# Mutating an antibody Fv against a MarR family regulator

The target was a MarR family DNA-binding transcriptional regulator from Actinomycetota.

Target sequence: MGTSEERELVGQWRELMTCYNKVACDLDRELQDQHGLGLSEFEALDRLIESGQEKLRMHELAEGMYLSQSAFSRTVARLERAGLVGRSMCMDDRRAMFVKPTDDGRARHAEARDTHRKVLGHHLG

Starting Fv, with heavy and light chains each numbered sequentially: VH: QVQLVQSGAEVKKPGASVKVSCKASGYNFLKLDINWVRQAPGQGLEWMGDIDPGDGNTQYDKKFQGRVTMTRDTSISTAYMELSRLRSDDTAVYYCAREGLDDLWPVGMDVWGQGTTVTVSS VL: DIQMTQSPSFLSASVGDRVTITCRASQGNEFDLAWYQQKPEKAPKRLIYAADILDSGVPSRFSGSGSGTEFTLTISSLQPEDFATYYCQQFDGLSWTFGQGTKLEIK

Modelled complex:
Amino acid sequence: MGTSEERELVGQWRELMTCYNKVACDLDRELQDQHGLGLSEFEALDRLIESGQEKLRMHELAEGMYLSQSAFSRTVARLERAGLVGRSMCMDDRRAMFVKPTDDGRARHAEARDTHRKVLGHHLG
Amino acid sequence: QVQLVQSGAEVKKPGASVKVSCKASGYNFLKLDINWVRQAPGQGLEWMGDIDPGDGNTQYDKKFQGRVTMTRDTSISTAYMELSRLRSDDTAVYYCAREGLDDLWPVGMDVWGQGTTVTVSS
Amino acid sequence: DIQMTQSPSFLSASVGDRVTITCRASQGNEFDLAWYQQKPEKAPKRLIYAADILDSGVPSRFSGSGSGTEFTLTISSLQPEDFATYYCQQFDGLSWTFGQGTKLEIK
């Protein structure tokens, strides 16, 4: 575990960060320009729709998005404000928040999905 | 015990700036937003904005856009609010407050600092 | 932006009375509505969130109800320590808005 090996690991890490940031920036720009969706908003909508379920618990949707709790909740809030998802609650002993796509959300996702996959293919393909 | 402890009272002249600190303890500072709310003497509560301590992202009320800056120092679990170009009607008590979540959704401000009195006078 | 209107602005009542404070929002839903109590020279304290859920340690004489655009805070049997100003608050997805407040005076 020499200093040279540590320098190589840090270099690899920084290359990954650079690649991620370039791809994420391009995705965010293209999705926003063409479909009016930020990257986080699209990712949430994509996960929700591609789950194959009618709706998801908030914590189920949050899994795998790698956002802070605040960033996640604001992503869902922006989608709801745009009319692309709806919220519902179970009023039992433990409050449970569910998120469901609207018809507009499904339509917007269908349009944006091709753009998202195209940009990913360009960078990672 | 969850706690927000604010910096002490300030007296400022018009045109100056003030920076109020809010030190958090008893929870993971990175997980919950810090909001800033002010109250002029004899008046109601006025939301100014918030900050996500995890990434530093902010939202400001339109009334304060261009004059307010909210920051944080994650190494000491402290949020800051700076208000510039002070006017006499900025005289108020300034509160920091932690945003509560229920099932990952914001549900108001569940913990408040003690308040910081800022007096702006010539 | 959400507009929040509380009524009444001032309320005078006796110990033991049932007190109701109303908050009307221009838009929103029950999940986004909270109630606060503020005593003179003190920070506000959240009493209720999501329109009807009491915070821990809040006496059961406090309750909230309502949906859509109209919400109420009820104190079922007023106590001397309930002298305070009460605020409703709503979230619009990006920002928070407080009502103008209701000052409750005890006769």

All structures here were predicted, and every binding outcome was computed from them rather than measured.

## Contacts with the target's loops

The first mutant carried light I53N, replacing a CDR-L2 isoleucine that rested against target R95. Predicted binding stayed about level, and the starting design was kept. The asparagine only grazed R95, which suggested that the original packing contributed little.

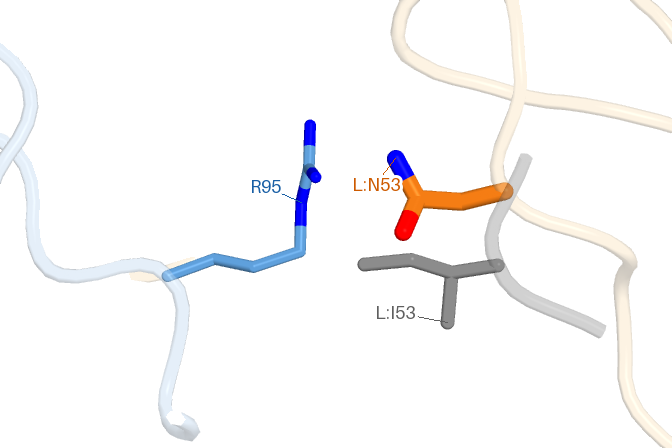
Light I53N beside target R95, with the old side chain in gray, the new one in orange and the target in blue. Throughout, dashed lines are the polar contacts of just the one model drawn; the text counts only contacts that most of the models share.

The next mutant combined heavy D52Y with light E30I. Heavy D52, in CDR-H2, hydrogen-bonded to target S68 and lay against S70, while light E30, in CDR-L1, had no consistent partner. This mutant was expected to bind far more weakly than the best design so far and was discarded. It could not be placed reliably on the target. An aromatic ring may have crowded the serines where a small polar group had fitted, but the two mutations were not separated.

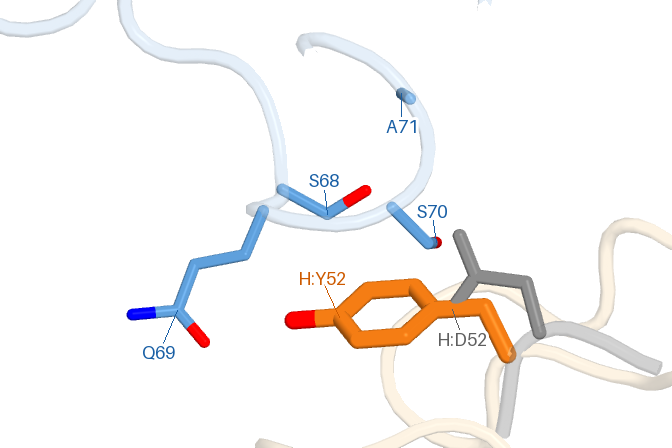
Heavy D52Y with target S68, Q69, S70 and A71.

Heavy D103G removed a CDR-H3 side chain that hydrogen-bonded to the backbone of target M97. In the predictions, it performed far worse than the best design so far, so the aspartate stayed. No dependable bound structure emerged. Glycine probably both gave up an anchoring hydrogen bond and made the loop more flexible.

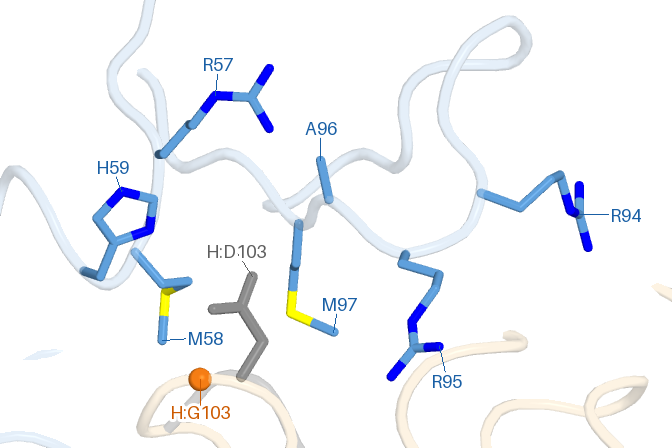
Heavy D103G among target R57 to H59 and R94 to M97.

Heavy D103L changed the same aspartate, this time alongside light D32Q, at a CDR-L1 position that formed a salt bridge with target R87. With both included, the binder was predicted to underperform the best design so far, and neither was kept. Its position on the target was uncertain. A leucine side chain cannot accept a hydrogen bond and glutamine has no charge to offer arginine, so either mutation could have been responsible.

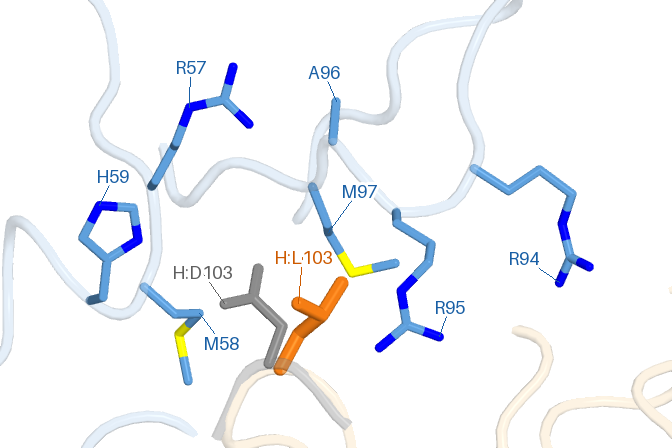
Heavy D103L among target R57 to H59 and R94 to M97.

## The central helix and its neighbours

Light F91Y added a hydroxyl to a CDR-L3 ring that had no regular contact with the target. Computed binding was essentially unchanged, and phenylalanine was retained. The tyrosine brushed target R74 and A77, while heavy D52 took over from heavy D50 in a salt bridge to R74. Trading one carboxylate for another plausibly left little net gain.

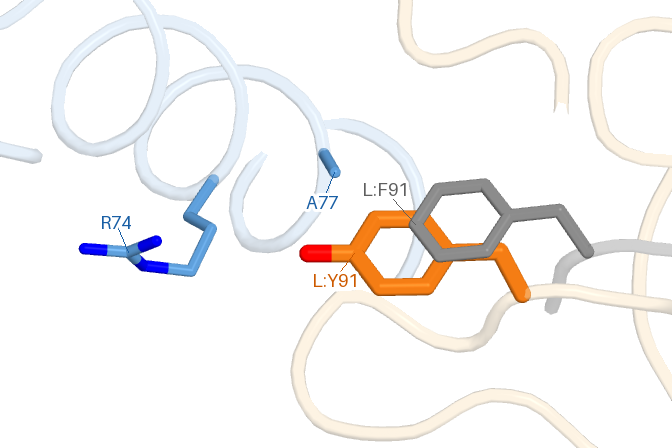
Light F91Y near target R74 and A77.

Heavy W105M was paired with light I53D. The CDR-H3 tryptophan lay against target M58, V76, A77, R87 and M97, and the isoleucine against target R95. Much weaker binding was expected than for the best design so far, and the pair was dropped. Modelling yielded no trustworthy arrangement of the complex. Slim, flexible methionine may have failed to cover the largely hydrophobic patch beneath the indole, although the light chain mutation could also have contributed.

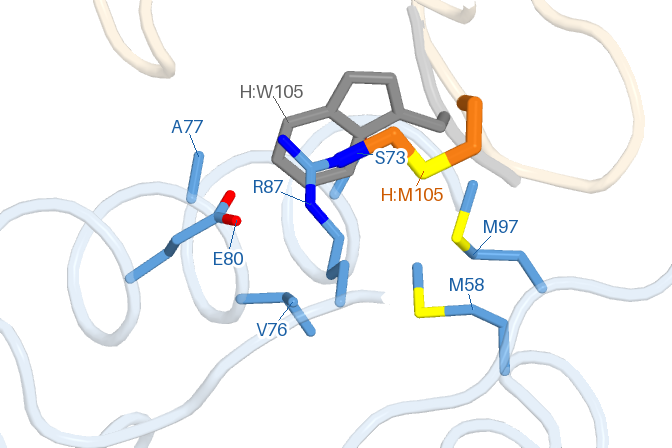
Heavy W105M with target residues including M58, V76, A77, R87 and M97.

## CDR-L2 and the arginine-bearing loop

Light I53Y put an aromatic ring in place of the isoleucine next to target R95. It performed on par with the best design so far in the predictions and was not adopted. The tyrosine leaned on target R94 and hydrogen-bonded to its backbone, and light D92 gained a backbone hydrogen bond with target R81. These added contacts did not explain the level result.

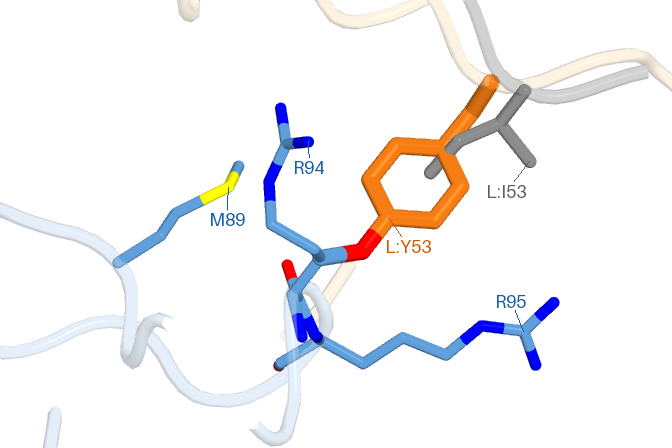
Light I53Y beside target M89, R94 and R95.

Light D52P replaced the neighbouring aspartate, which formed a salt bridge with target R95. With proline there, the binder was predicted to track the best design so far closely, so the starting design again stood. The proline made only glancing contact with target M91. The lost bridge was apparently worth little, as is common when water competes for charged groups.

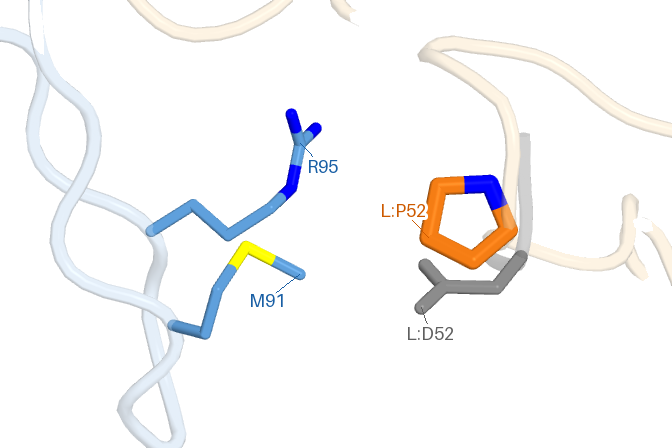
Light D52P near target M91 and R95.

## The helix face from S70 to R81

Heavy D33E and heavy D50E lengthened acidic side chains in CDR-H1 and CDR-H2. Both aspartates formed salt bridges with target R74, and heavy D33 also hydrogen-bonded to target S70. Predicted binding rose, and this mutant became the best design so far. The glutamates preserved those interactions, heavy E33 added packing against S70, and light Y49 gained a hydrogen bond to target R95. An extra methylene may have let the carboxylates reach their partners more comfortably without changing the charge. Neither mutation was tested alone, and both were carried forward.

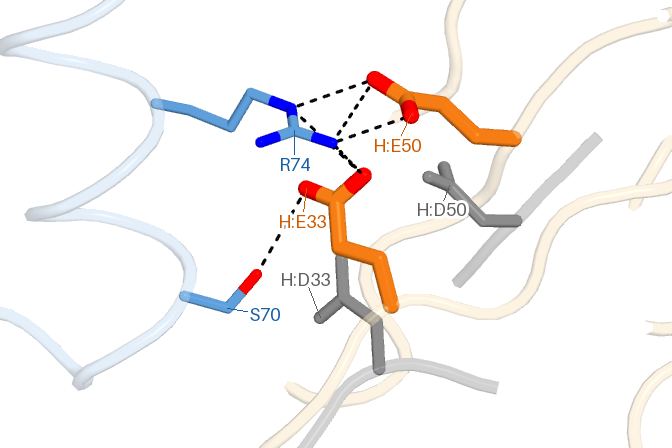
Heavy D33E and heavy D50E with target S70 and R74.

On this background, light I53V was combined with light G93S. The isoleucine now only skimmed target R95, and the CDR-L3 glycine lightly touched target A77 and R78. The mutant was expected to bind far less tightly than the best design so far and was set aside. Its new contacts could not be assigned with confidence. Because light position 53 had earlier tolerated asparagine and tyrosine, suspicion fell on the serine, which may have lacked room or disturbed a turn suited to glycine. No single mutant confirmed this.

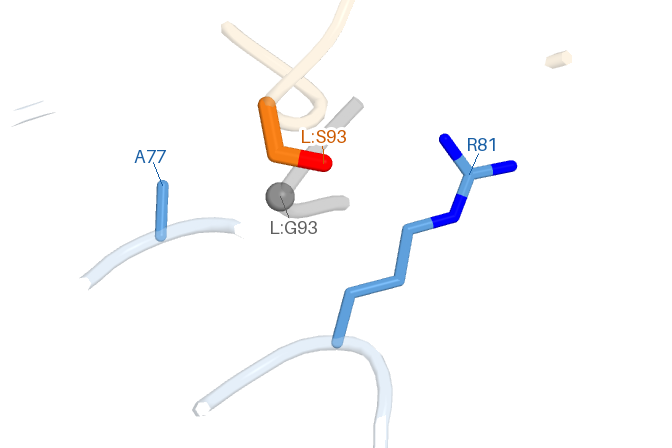
Light G93S near target A77 and R81.

## CDR-H3 and the surrounding loops

Heavy D102L replaced a CDR-H3 aspartate that by now formed a salt bridge with target R95. It performed better in the predictions and became the best design so far. The leucine nestled against target M89 and R95, probably because methionine and the aliphatic stem of arginine offered it a nonpolar surface.

Other contacts shifted too and may have shared in the effect. Heavy D103 gained packing against target R57 and recovered its hydrogen bond to the M97 backbone, and heavy D52 gained one to target S70. Meanwhile, heavy E99 lost its salt bridge to target R74, and heavy L104 lost its packing against target M58 and Q69.

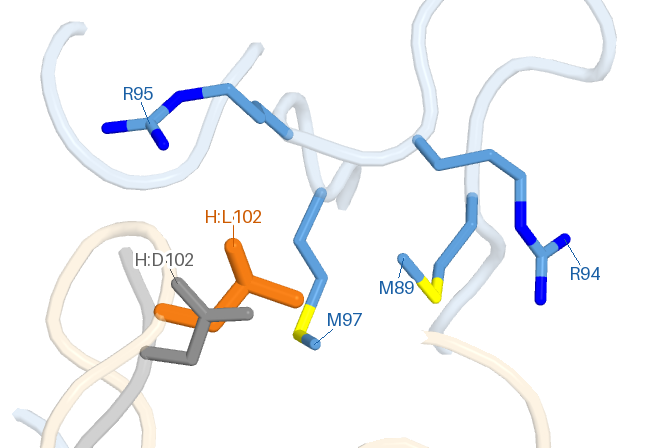
Heavy D102L with target M89, R94, R95 and M97.

Heavy D52T and heavy D55L next altered CDR-H2, where the first aspartate hydrogen-bonded to target S70 and the second just reached target S68. Carrying both, the binder was predicted to fall far short of the best design so far, and they were rejected. The threonine scarcely met S70, and the leucine found no lasting partner. Packing was lost between heavy E33 and target S70 and between light L94 and target R81, although light I53 gained packing against target M89. Removing a hydrogen bond and negative charge near an arginine-rich helix plausibly loosened the fit, but each mutation's share was unknown.

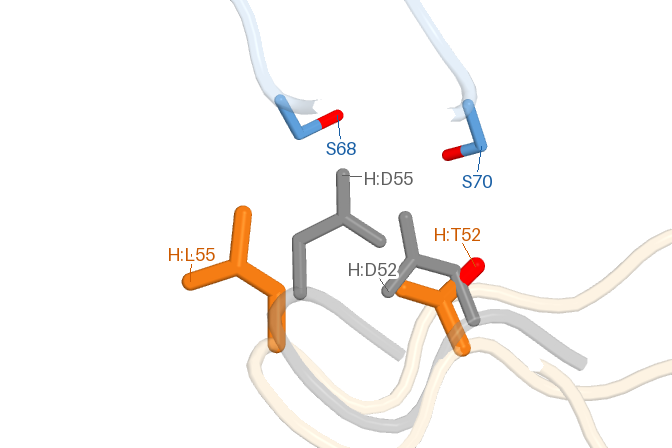
Heavy D52T and heavy D55L beside target S68 and S70.

Heavy Q59D was combined with light F31Y. The CDR-H2 glutamine grazed target R74, while the CDR-L1 phenylalanine lay across target R87, S88, M89 and M97. Modelled binding held roughly steady, and neither mutation was retained. The aspartate likewise only grazed R74, and the tyrosine kept the ring's contacts except with M97. The added charge was probably too peripheral to help, and the aromatic swap too conservative to matter much.

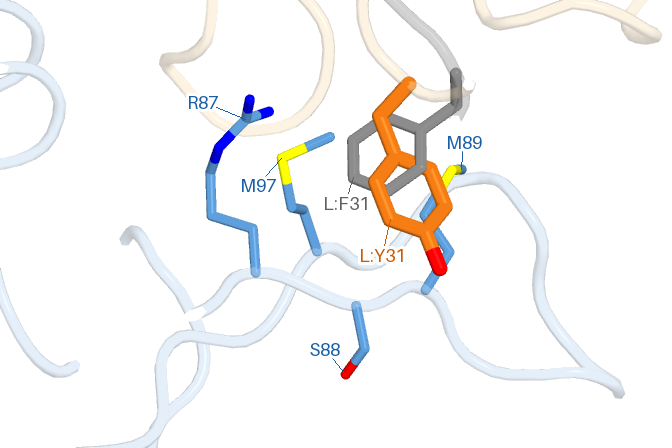
Light F31Y with target R87, S88, M89 and M97.

Heavy P106N replaced the CDR-H3 proline that sat against target S73. Far weaker binding was expected than for the best design so far, so proline remained. The asparagine made side-chain and backbone hydrogen bonds with S73. Heavy L104 also gained a backbone hydrogen bond there and regained its packing against target M58 and Q69. However, heavy D103 lost its packing and salt bridge with target R57, and heavy D52 lost its hydrogen bond to target S70. Proline's rigid ring may have maintained a loop shape worth more than the new bonds.

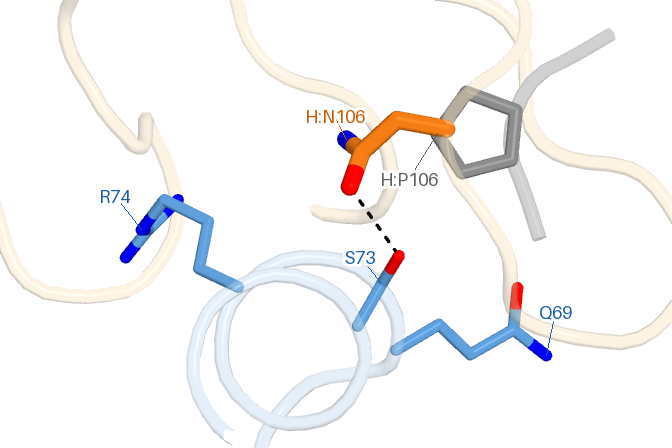
Heavy P106N near target Q69, S73 and R74.

## The interface as a whole

The best design overall carried heavy D33E, D50E and D102L. It was predicted to bind far better than the starting Fv, with moderate confidence in its modelled interface.

Final sequence: VH: QVQLVQSGAEVKKPGASVKVSCKASGYNFLKLEINWVRQAPGQGLEWMGEIDPGDGNTQYDKKFQGRVTMTRDTSISTAYMELSRLRSDDTAVYYCAREGLLDLWPVGMDVWGQGTTVTVSS VL: DIQMTQSPSFLSASVGDRVTITCRASQGNEFDLAWYQQKPEKAPKRLIYAADILDSGVPSRFSGSGSGTEFTLTISSLQPEDFATYYCQQFDGLSWTFGQGTKLEIK

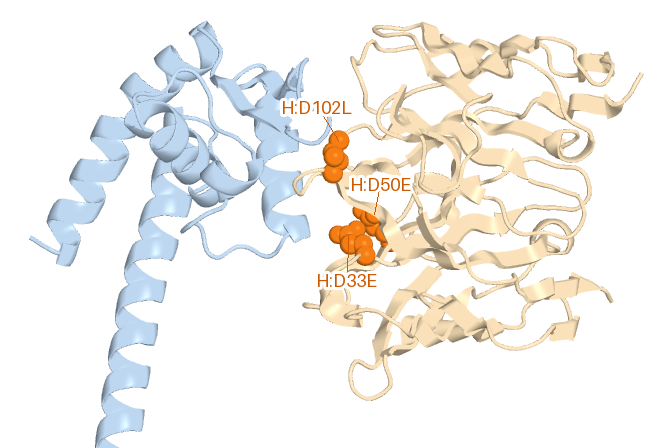
The final complex, with the target in pale blue, the binder in pale orange and the mutated side chains as orange spheres.

The predictions favored acidic side chains facing target S70 and R74, with glutamates at heavy 33 and 50 and aspartate retained at heavy 52. In CDR-H3, they favored leucine at 102 against target M89 and R95, aspartate at 103 for target R57, H59 and the M97 backbone, and proline at 106 against target S73. Heavy W105 on the hydrophobic patch, light D32 opposite target R87 and the compact light G93 also seemed worth preserving, although that evidence came only from double mutants. Light 31 accepted either aromatic residue examined, and light 52 and 53 tolerated the single mutations tried without predicted benefit.

The changes to avoid were those that stripped acids from the main polar contacts, shrank the central aromatic side chain or relaxed CDR-H3, even when they offered new hydrogen bonds in exchange.